Improving a nanobody against ribosomal protein uL14

The target was uL14, a protein of the large ribosomal subunit. Its site combined beta strands and neighbouring loops, with valines and other nonpolar side chains set among several lysines.

Target sequence: MIQMQTILNVADNSGAKKVMCIKVLGGTHHMIAHLGDVIVVSIKSSIPKGKVKKGEVCKALIIRTKCGVTRSDGSNIKFDSNDVVLLNKQGEPFGTRIFGSVPRELRVKKFSKIVSLAEEVL

Starting nanobody: QVQLQESGGGLVQPGGSLRLSCAASGFTIEEDTMNWVRQAPGEGREWVSSIISWVDIIYYADSVKGRFTIARDNVKNTLYLLMDSLKSDDTAVYYCARSEGKPRVGSLDYDSWGQGTQVTVSS

Structure prediction before any mutation:
């Protein structure tokens, strides 16, 4: 379950390692974010000389969750961690690569560019 | 070509109110992060408030929380700071400043600065 103060791993080569959710987008009563949602995060750790620095605020796309996603056939795709890709204010990724797999559900919604950067699509 | 011009400063009694304005040109304030910073005489700059316009998140320094309100008018491309319950230690030059990229809340590392407007709180 992803909400304010949830710590998430970064799955791109932007330089960030961990982020914290500081806002769930989508209106006044949006409290919980799901796979495929865009959230606002604060960077909690990063490598030196990366594209982003500790303390910076940006958008992030949730690409993997422990809760997972239920598909139309009733199956559920779950992951070992909650992972994001960092986005600029225009919604484009800071990184050029996404590590690990992404669910194909991201392709159906305006995130096909993100899916194209992934190593594997489930 | 980015310009920020503050106005609305002045002399006010303790407990009084002021509204500062920062007219922006050369960019659209709703696409960036806008900040208020103040500098008391003989002291360093102190972050006051920020609005991250592109996600509509607002922050305040603990020293002004509950007394100051940051606001904007996207039609006029103008940032505001509504200051209530003013105290003598609020006396400072107030600057507006712009962060165009990935803002760090509370940082003083901004891309553009205004020239400042003086606020004086004295009895």
């Amino acid at each position: 379950m992803i909400q304010m103060q949830t710590i998430l791993n970064v799955a791109d080569n932007s330089g960030a390692k961990k982020v914290m959710c500081i806002k769930v987008l989508g209106g006044t009563h949006h409290m919980i974010a799901h796979l495929g949602d865009v959230i606002v995060v604060s960077i909690k750790s990063s490598i030196p000389k990366g594209k982003v620095k500790k303390g910076e605020v940006c958008k992030a796309l949730i690409i993997r969750t422990k809760c997972g996603v239920t598909r139309s056939d009733g199956s559920n795709i779950k992951f070992d961690s909650n992972d994001v890709v960092l986005l600029n204010k225009q919604g484009e990724p800071f990184g050029t690569r996404i590590f690990g797999s992404v669910p194909r559900e991201l392709r159906v919604k305006k995130f096909s560019k993100i899916v194209s950067l992934a190593e594997e699509v489930l | 070509q980015v310009q920020l011009q503050e106005s609305g400063g002045g002399l006010v009694q303790p407990g009084g109110s002021l509204r500062l304005s920062c007219a922006a040109s050369g960019f659209t304030i709703e696409e960036d992060t806008m900040n208020w910073v103040r500098q008391a005489p003989g002291e360093g700059r102190e972050w006051v408030s920020s609005i991250i316009s592109w996600v509509d998140i607002i922050y305040y320094a603990d020293s002004v929380k509950g007394r100051f309100t940051i606001a904007r008018d996207n039609v006029k491309n103008t940032l505001y700071l509504l200051m209530d319950s003013l105290k003598s230690d609020d006396t400072a030059v107030y600057y507006c400043a712009r962060s165009e990229g990935k803002p760090r809340v509370g940082s003083l590392d901004y891309d553009s600065w205004g020239q400042g407007t003086q606020v004086t709180v004295s009895s």

Residues are numbered sequentially along each chain, not by an antibody scheme. All structures and effects on binding were computed rather than measured, and may be mistaken. Each step mutated the template, meaning the best design so far, and a mutation was carried forward only where stated.

The first step was R104I, in the nanobody's CDR3 loop, where Arg104 lay against the target's Gly55 and Glu56. Predicted binding was weaker. The variant could not be placed reliably on the target. A branched, uncharged isoleucine may be a poor substitute for a long, positive side chain beside a glutamate.

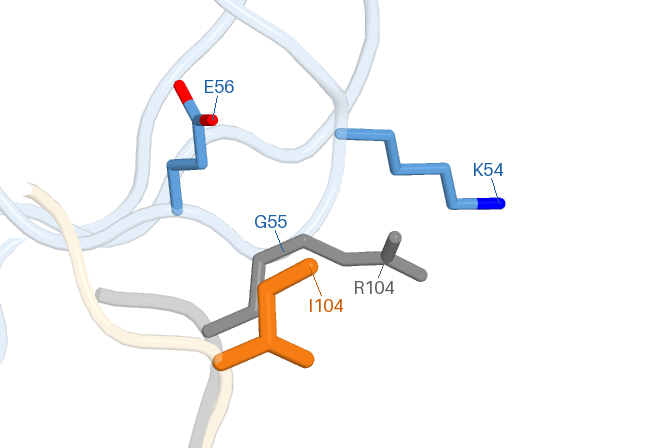
R104I, with the old side chain in gray, the new one in orange, and target residues Lys54, Gly55 and Glu56 in blue. Throughout, dashed lines are the polar contacts of just the one model drawn; the text follows the consensus of the predictions, so the two can differ.

In CDR2, V55K replaced a valine that touched the target's Val40 and Lys59 and hydrogen-bonded through its backbone to Lys23. The predicted effect was negative, and the model gave no dependable binding geometry. Lysine probably brought too much length, or unwelcome positive charge, to a spot near two target lysines.

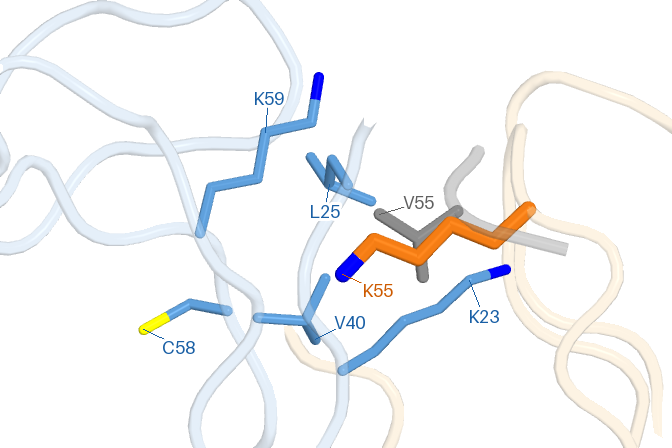
V55K overlaid on the template's pose, near target residues Lys23, Val40 and Lys59.

D32E lengthened a CDR1 aspartate that formed a salt bridge with the target's Lys89. Predicted affinity was essentially unchanged, so Asp32 stayed. Glutamate made the same bridge, suggesting that the flexible lysine could meet an acid of either length.

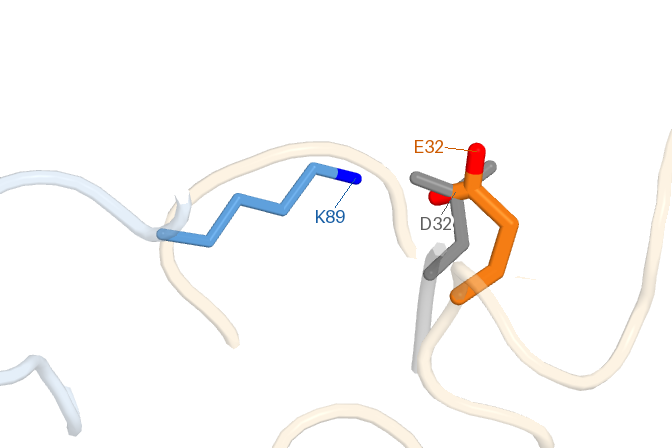
D32E beside the target's Lys89.

R104M returned to the arginine resting on the target's Gly55 and Glu56. Computed binding went down, and the variant's placement was uncertain. Methionine is long and flexible but neutral, so this result, together with that for isoleucine, pointed to arginine's charged end as the useful feature.

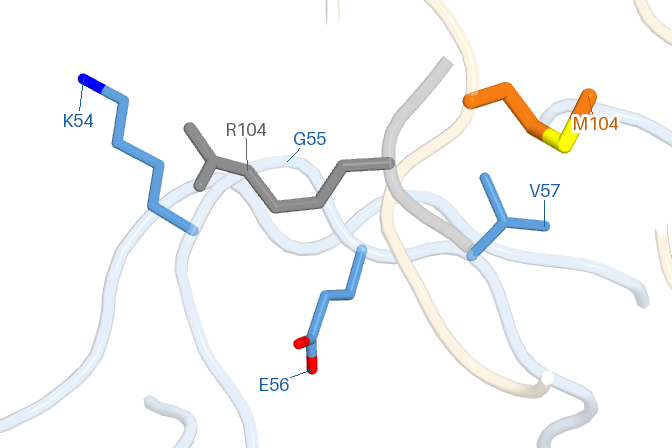
R104M overlaid on the template's pose, with target residues Lys54 through Val57.

V55A trimmed the CDR2 valine that touched the target's Val40 and Lys59. This brought a predicted gain, and the variant became the template. Ala55 kept the backbone hydrogen bond to Lys23 and the contact with Val40 but no longer reached Lys59, while the nanobody's Trp54 gained a contact with Val40. A smaller side chain may have let the loop settle more comfortably, which would also fit the result with lysine.

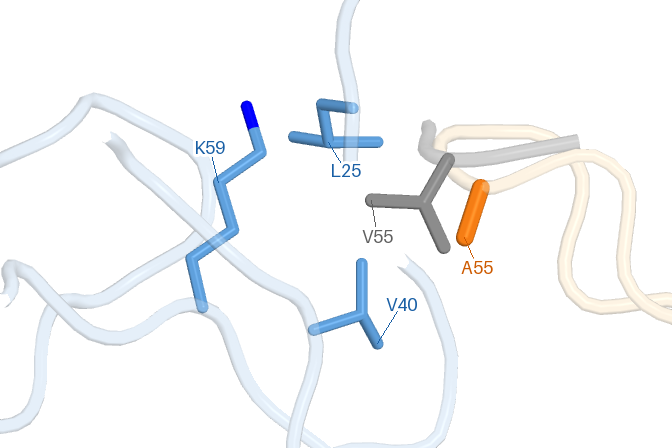
V55A among target residues Leu25, Val40 and Lys59.

K102V altered a CDR3 lysine that hydrogen-bonded to the backbone of the target's Lys51 and lay along Val52, Glu56 and Phe94. Predicted affinity decreased sharply. No trustworthy arrangement of the complex emerged. Valine, short and branched near the backbone, probably could not span this surface, and it has no polar tip.

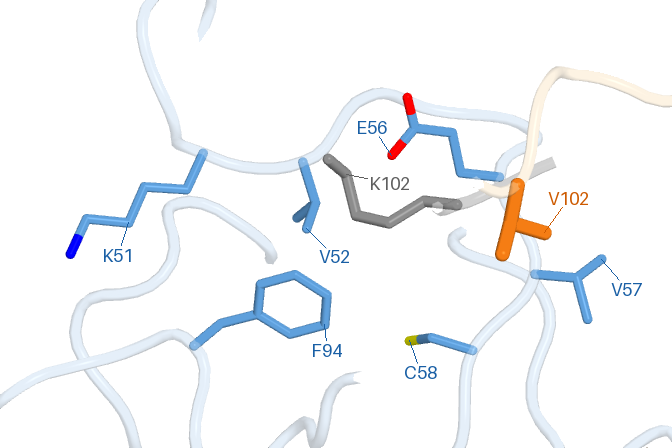
K102V with target residues including Lys51, Val52, Glu56 and Phe94.

K102Q exchanged the same lysine, with its bond to the target's Lys51 and its contacts with Val52, Glu56 and Phe94, for glutamine. Predicted binding was stronger, and the mutation was kept. Gln102 still touched Glu56 and Phe94 but gave up the other interactions, so the contacts alone did not explain the gain. Perhaps glutamine preserved reach and polarity while removing a positive charge from a lysine-rich neighbourhood.

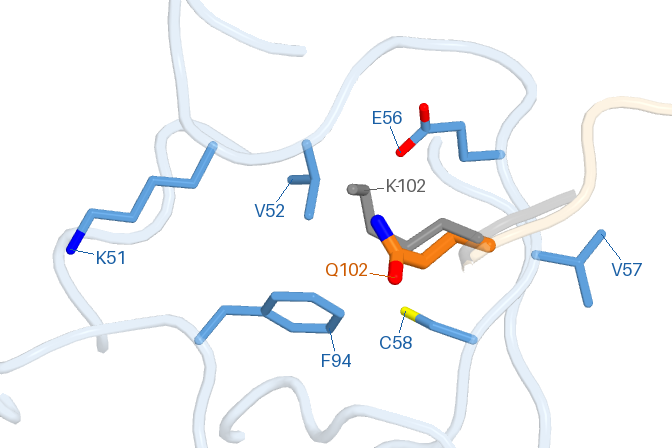
K102Q with target residues including Lys51, Val52, Glu56 and Phe94.

Next came I52L, at a CDR2 isoleucine that pressed against the target's Val57. The result was a large predicted loss, with no well-defined position for the nanobody. Leucine has the same atoms as isoleucine but branches one carbon farther out, so this contact seemed to depend on exact shape as well as hydrophobicity.

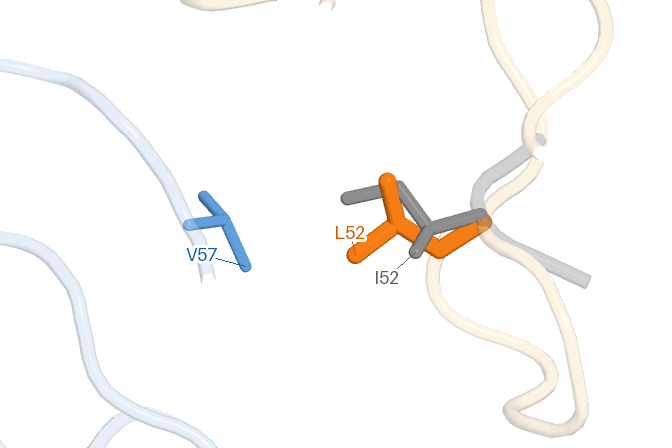
I52L overlaid on the template's pose, beside the target's Val57.

P103Y replaced a CDR3 proline that both touched the target's Val57 and shared a backbone-to-backbone hydrogen bond with it. Predicted affinity decreased. Tyr103 retained the hydrogen bond but lost the packing. Proline's compact ring probably fitted against the valine better, and it may also have stiffened the loop.

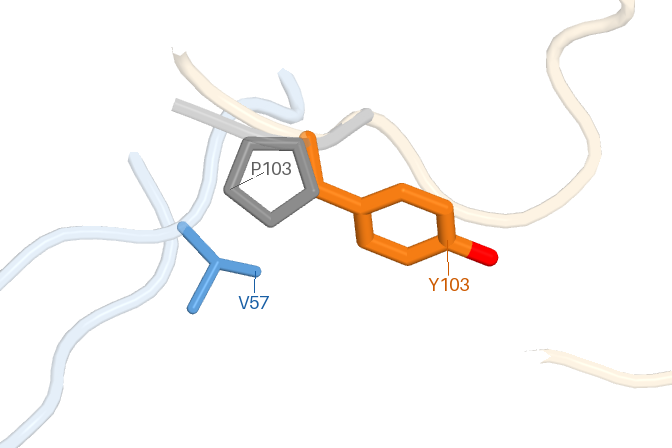
P103Y beside the target's Val57.

I52Y put an aromatic ring in place of the isoleucine touching the target's Val57. The predicted effect was strongly negative. The variant's binding geometry was too uncertain to assign contacts. Tyrosine is much bulkier than isoleucine, and the result supported the idea of a closely fitted space.

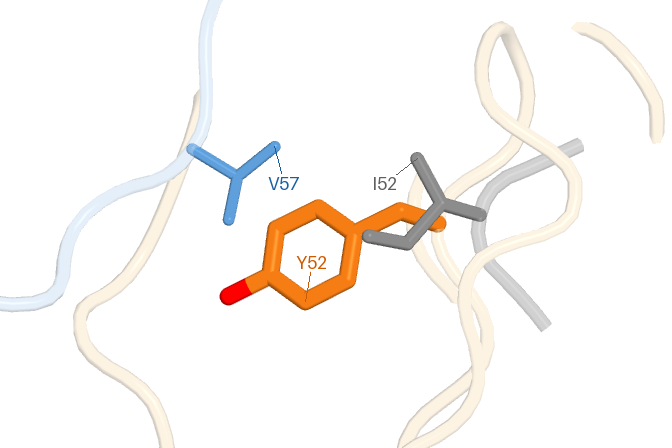
I52Y beside the target's Val57.

I57A shortened the nanobody's Ile57, a CDR2 residue lying against the target's Ile22 and Lys23. Computed binding went down. Ala57 made no lasting contact with the target, and nearby Ala55 lost its backbone hydrogen bond to Lys23. The larger side chain likely supplied hydrophobic contact and helped hold this part of the loop in place.

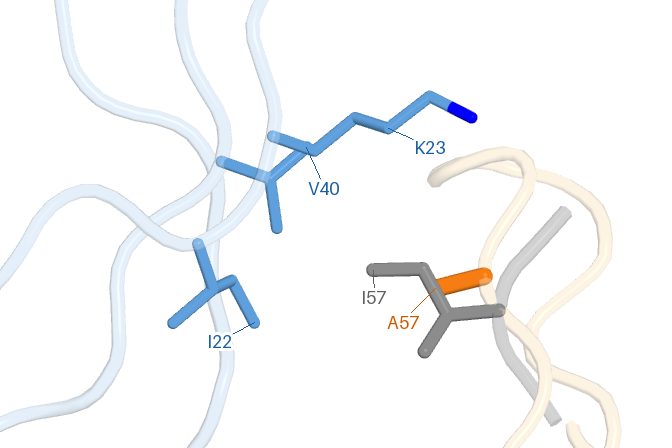
I57A near target residues Ile22, Lys23 and Val40.

With P103I, isoleucine took the place of the proline that touched and hydrogen-bonded to the target's Val57. Predicted binding was weaker. As with tyrosine, the backbone bond survived and the packing did not. A nonpolar side chain was apparently not enough without proline's particular geometry.

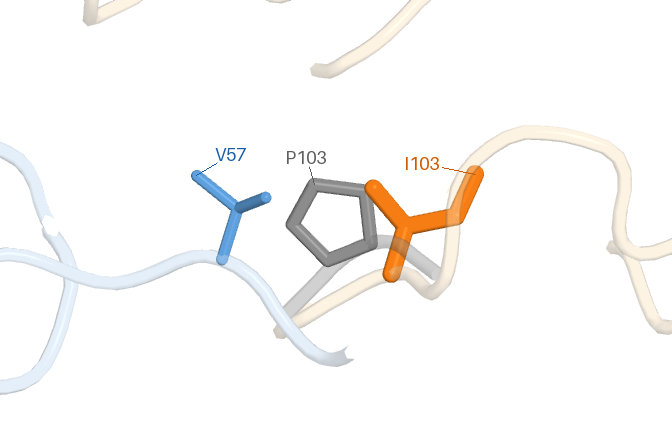
P103I beside the target's Val57.

Q102M changed the template's glutamine, which rested on the target's Glu56 and Phe94. A predicted loss followed. Met102 kept those contacts and added the target's Val52 and Cys58, but the nanobody's Trp54 lost its contact with Lys89. Extra packing at one position may have disturbed the fit elsewhere, or this spot may prefer a polar tip.

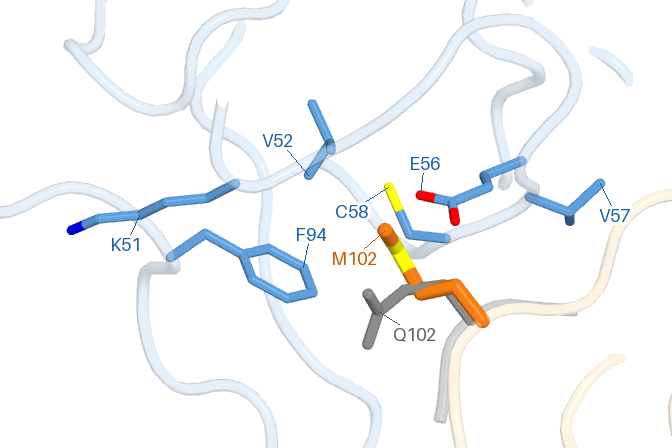
Q102M with target residues including Val52, Glu56, Cys58 and Phe94.

V105I added a carbon to a CDR3 valine that had no consistent contact with the target. Predicted affinity increased, and the mutation joined the template. Ile105 only grazed the target's Gly55, too little to explain the result with confidence. The larger side chain might instead have supported the shape of CDR3.

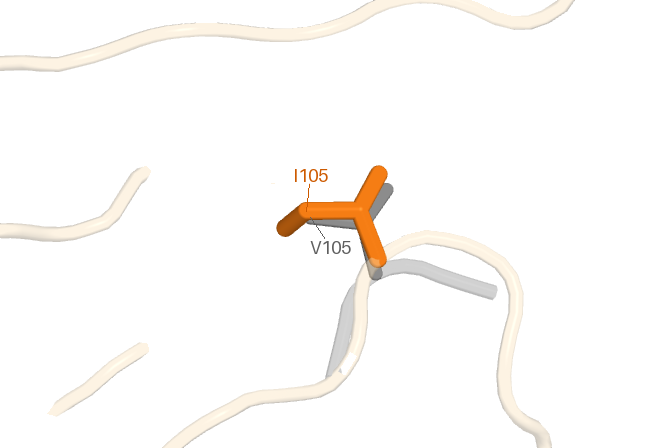
V105I in close-up, with no target residue near enough to be drawn.

I57L moved the branch point of the CDR2 isoleucine, which in this template touched the target's Ile22, Lys23 and Val40. Computed binding stayed about level, and Ile57 was retained. Leucine reached Ile22 and Lys23, though not Val40. Taken with the alanine result, this suggested that nonpolar bulk mattered more here than precise shape.

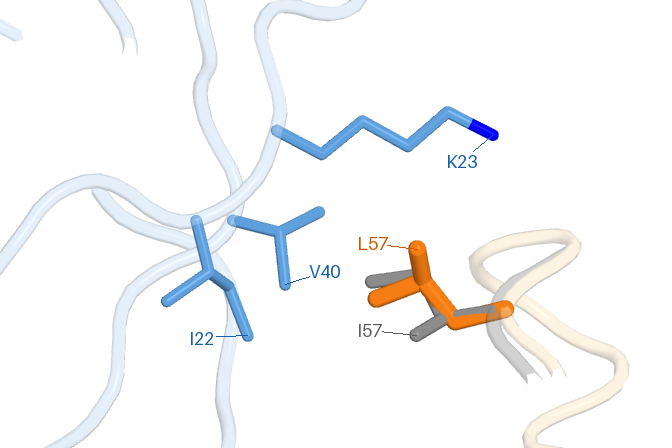
I57L near target residues Ile22, Lys23 and Val40.

E31D and T33A were made together in CDR1. Glu31 had a backbone hydrogen bond to the target's Lys89, while Thr33 had no regular partner on the target. The predicted effect was roughly neutral, and neither mutation was kept. Asp31 preserved the bond, and Ala33 formed no persistent contact. In CDR2, Asp56 gained a salt bridge to the target's Lys23 as Ala55 lost its hydrogen bond to that lysine. These shifts may have offset each other, but the two mutations could not be judged separately.

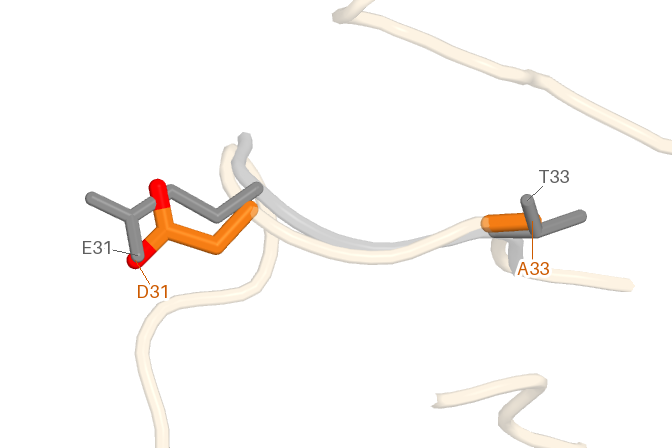
E31D and T33A in close-up, with no target residue near enough to be drawn.

S99N and E100D were paired in CDR3. Ser99 made no sustained contact with the target, and Glu100 formed a backbone hydrogen bond to the target's Lys89. Computed binding went up, and both mutations were kept. Asp100 held the same bond and Asn99 found no stable partner, so the contacts left the gain unexplained. A subtle change in loop shape was possible, and neither mutation could be credited alone.

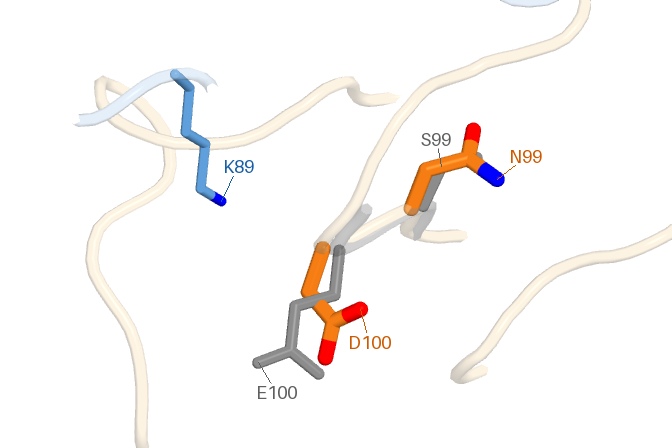
S99N and E100D with the target's Lys89.

The best design carried V55A, S99N, E100D, K102Q and V105I. Its predicted binding was far stronger than that of the starting nanobody, although confidence in the modelled interface was only moderate.

Final nanobody: QVQLQESGGGLVQPGGSLRLSCAASGFTIEEDTMNWVRQAPGEGREWVSSIISWADIIYYADSVKGRFTIARDNVKNTLYLLMDSLKSDDTAVYYCARNDGQPRIGSLDYDSWGQGTQVTVSS

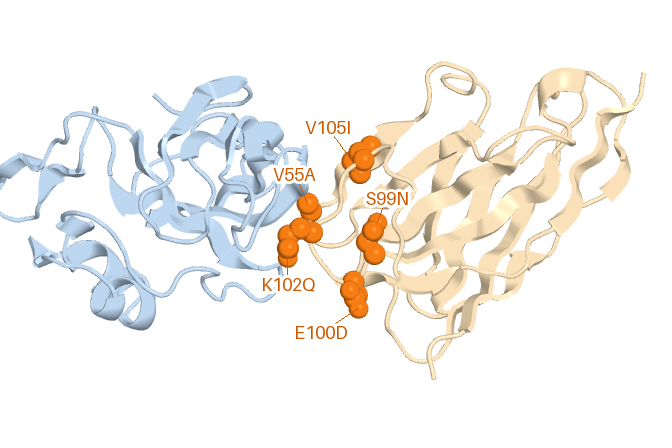
The final complex, with the target in pale blue, the nanobody in pale orange and the mutated side chains as orange spheres.

Overall, the predictions favored a binder that fitted closely around the target's strand from Gly55 to Lys59. Ile52 and Pro103 met the target's Val57, Arg104 lay on Gly55 and Glu56, and every replacement tried at these three positions weakened predicted binding, most severely at 52. Trp54, never mutated, covered the target's Val57, Cys58, Lys59 and Lys89. That last lysine also took backbone hydrogen bonds from binder positions 31 and 100, and a salt bridge from either acid at 32.

Around this core, the predictions favored a small side chain at binder position 55, a bulky aliphatic one at 57, a long, neutral, polar one at 102, and isoleucine over valine at 105, with Asn99 and Asp100 supported only as a pair. They argued against lysine at 55, alanine at 57, valine or methionine at 102, and nonpolar replacements for Arg104.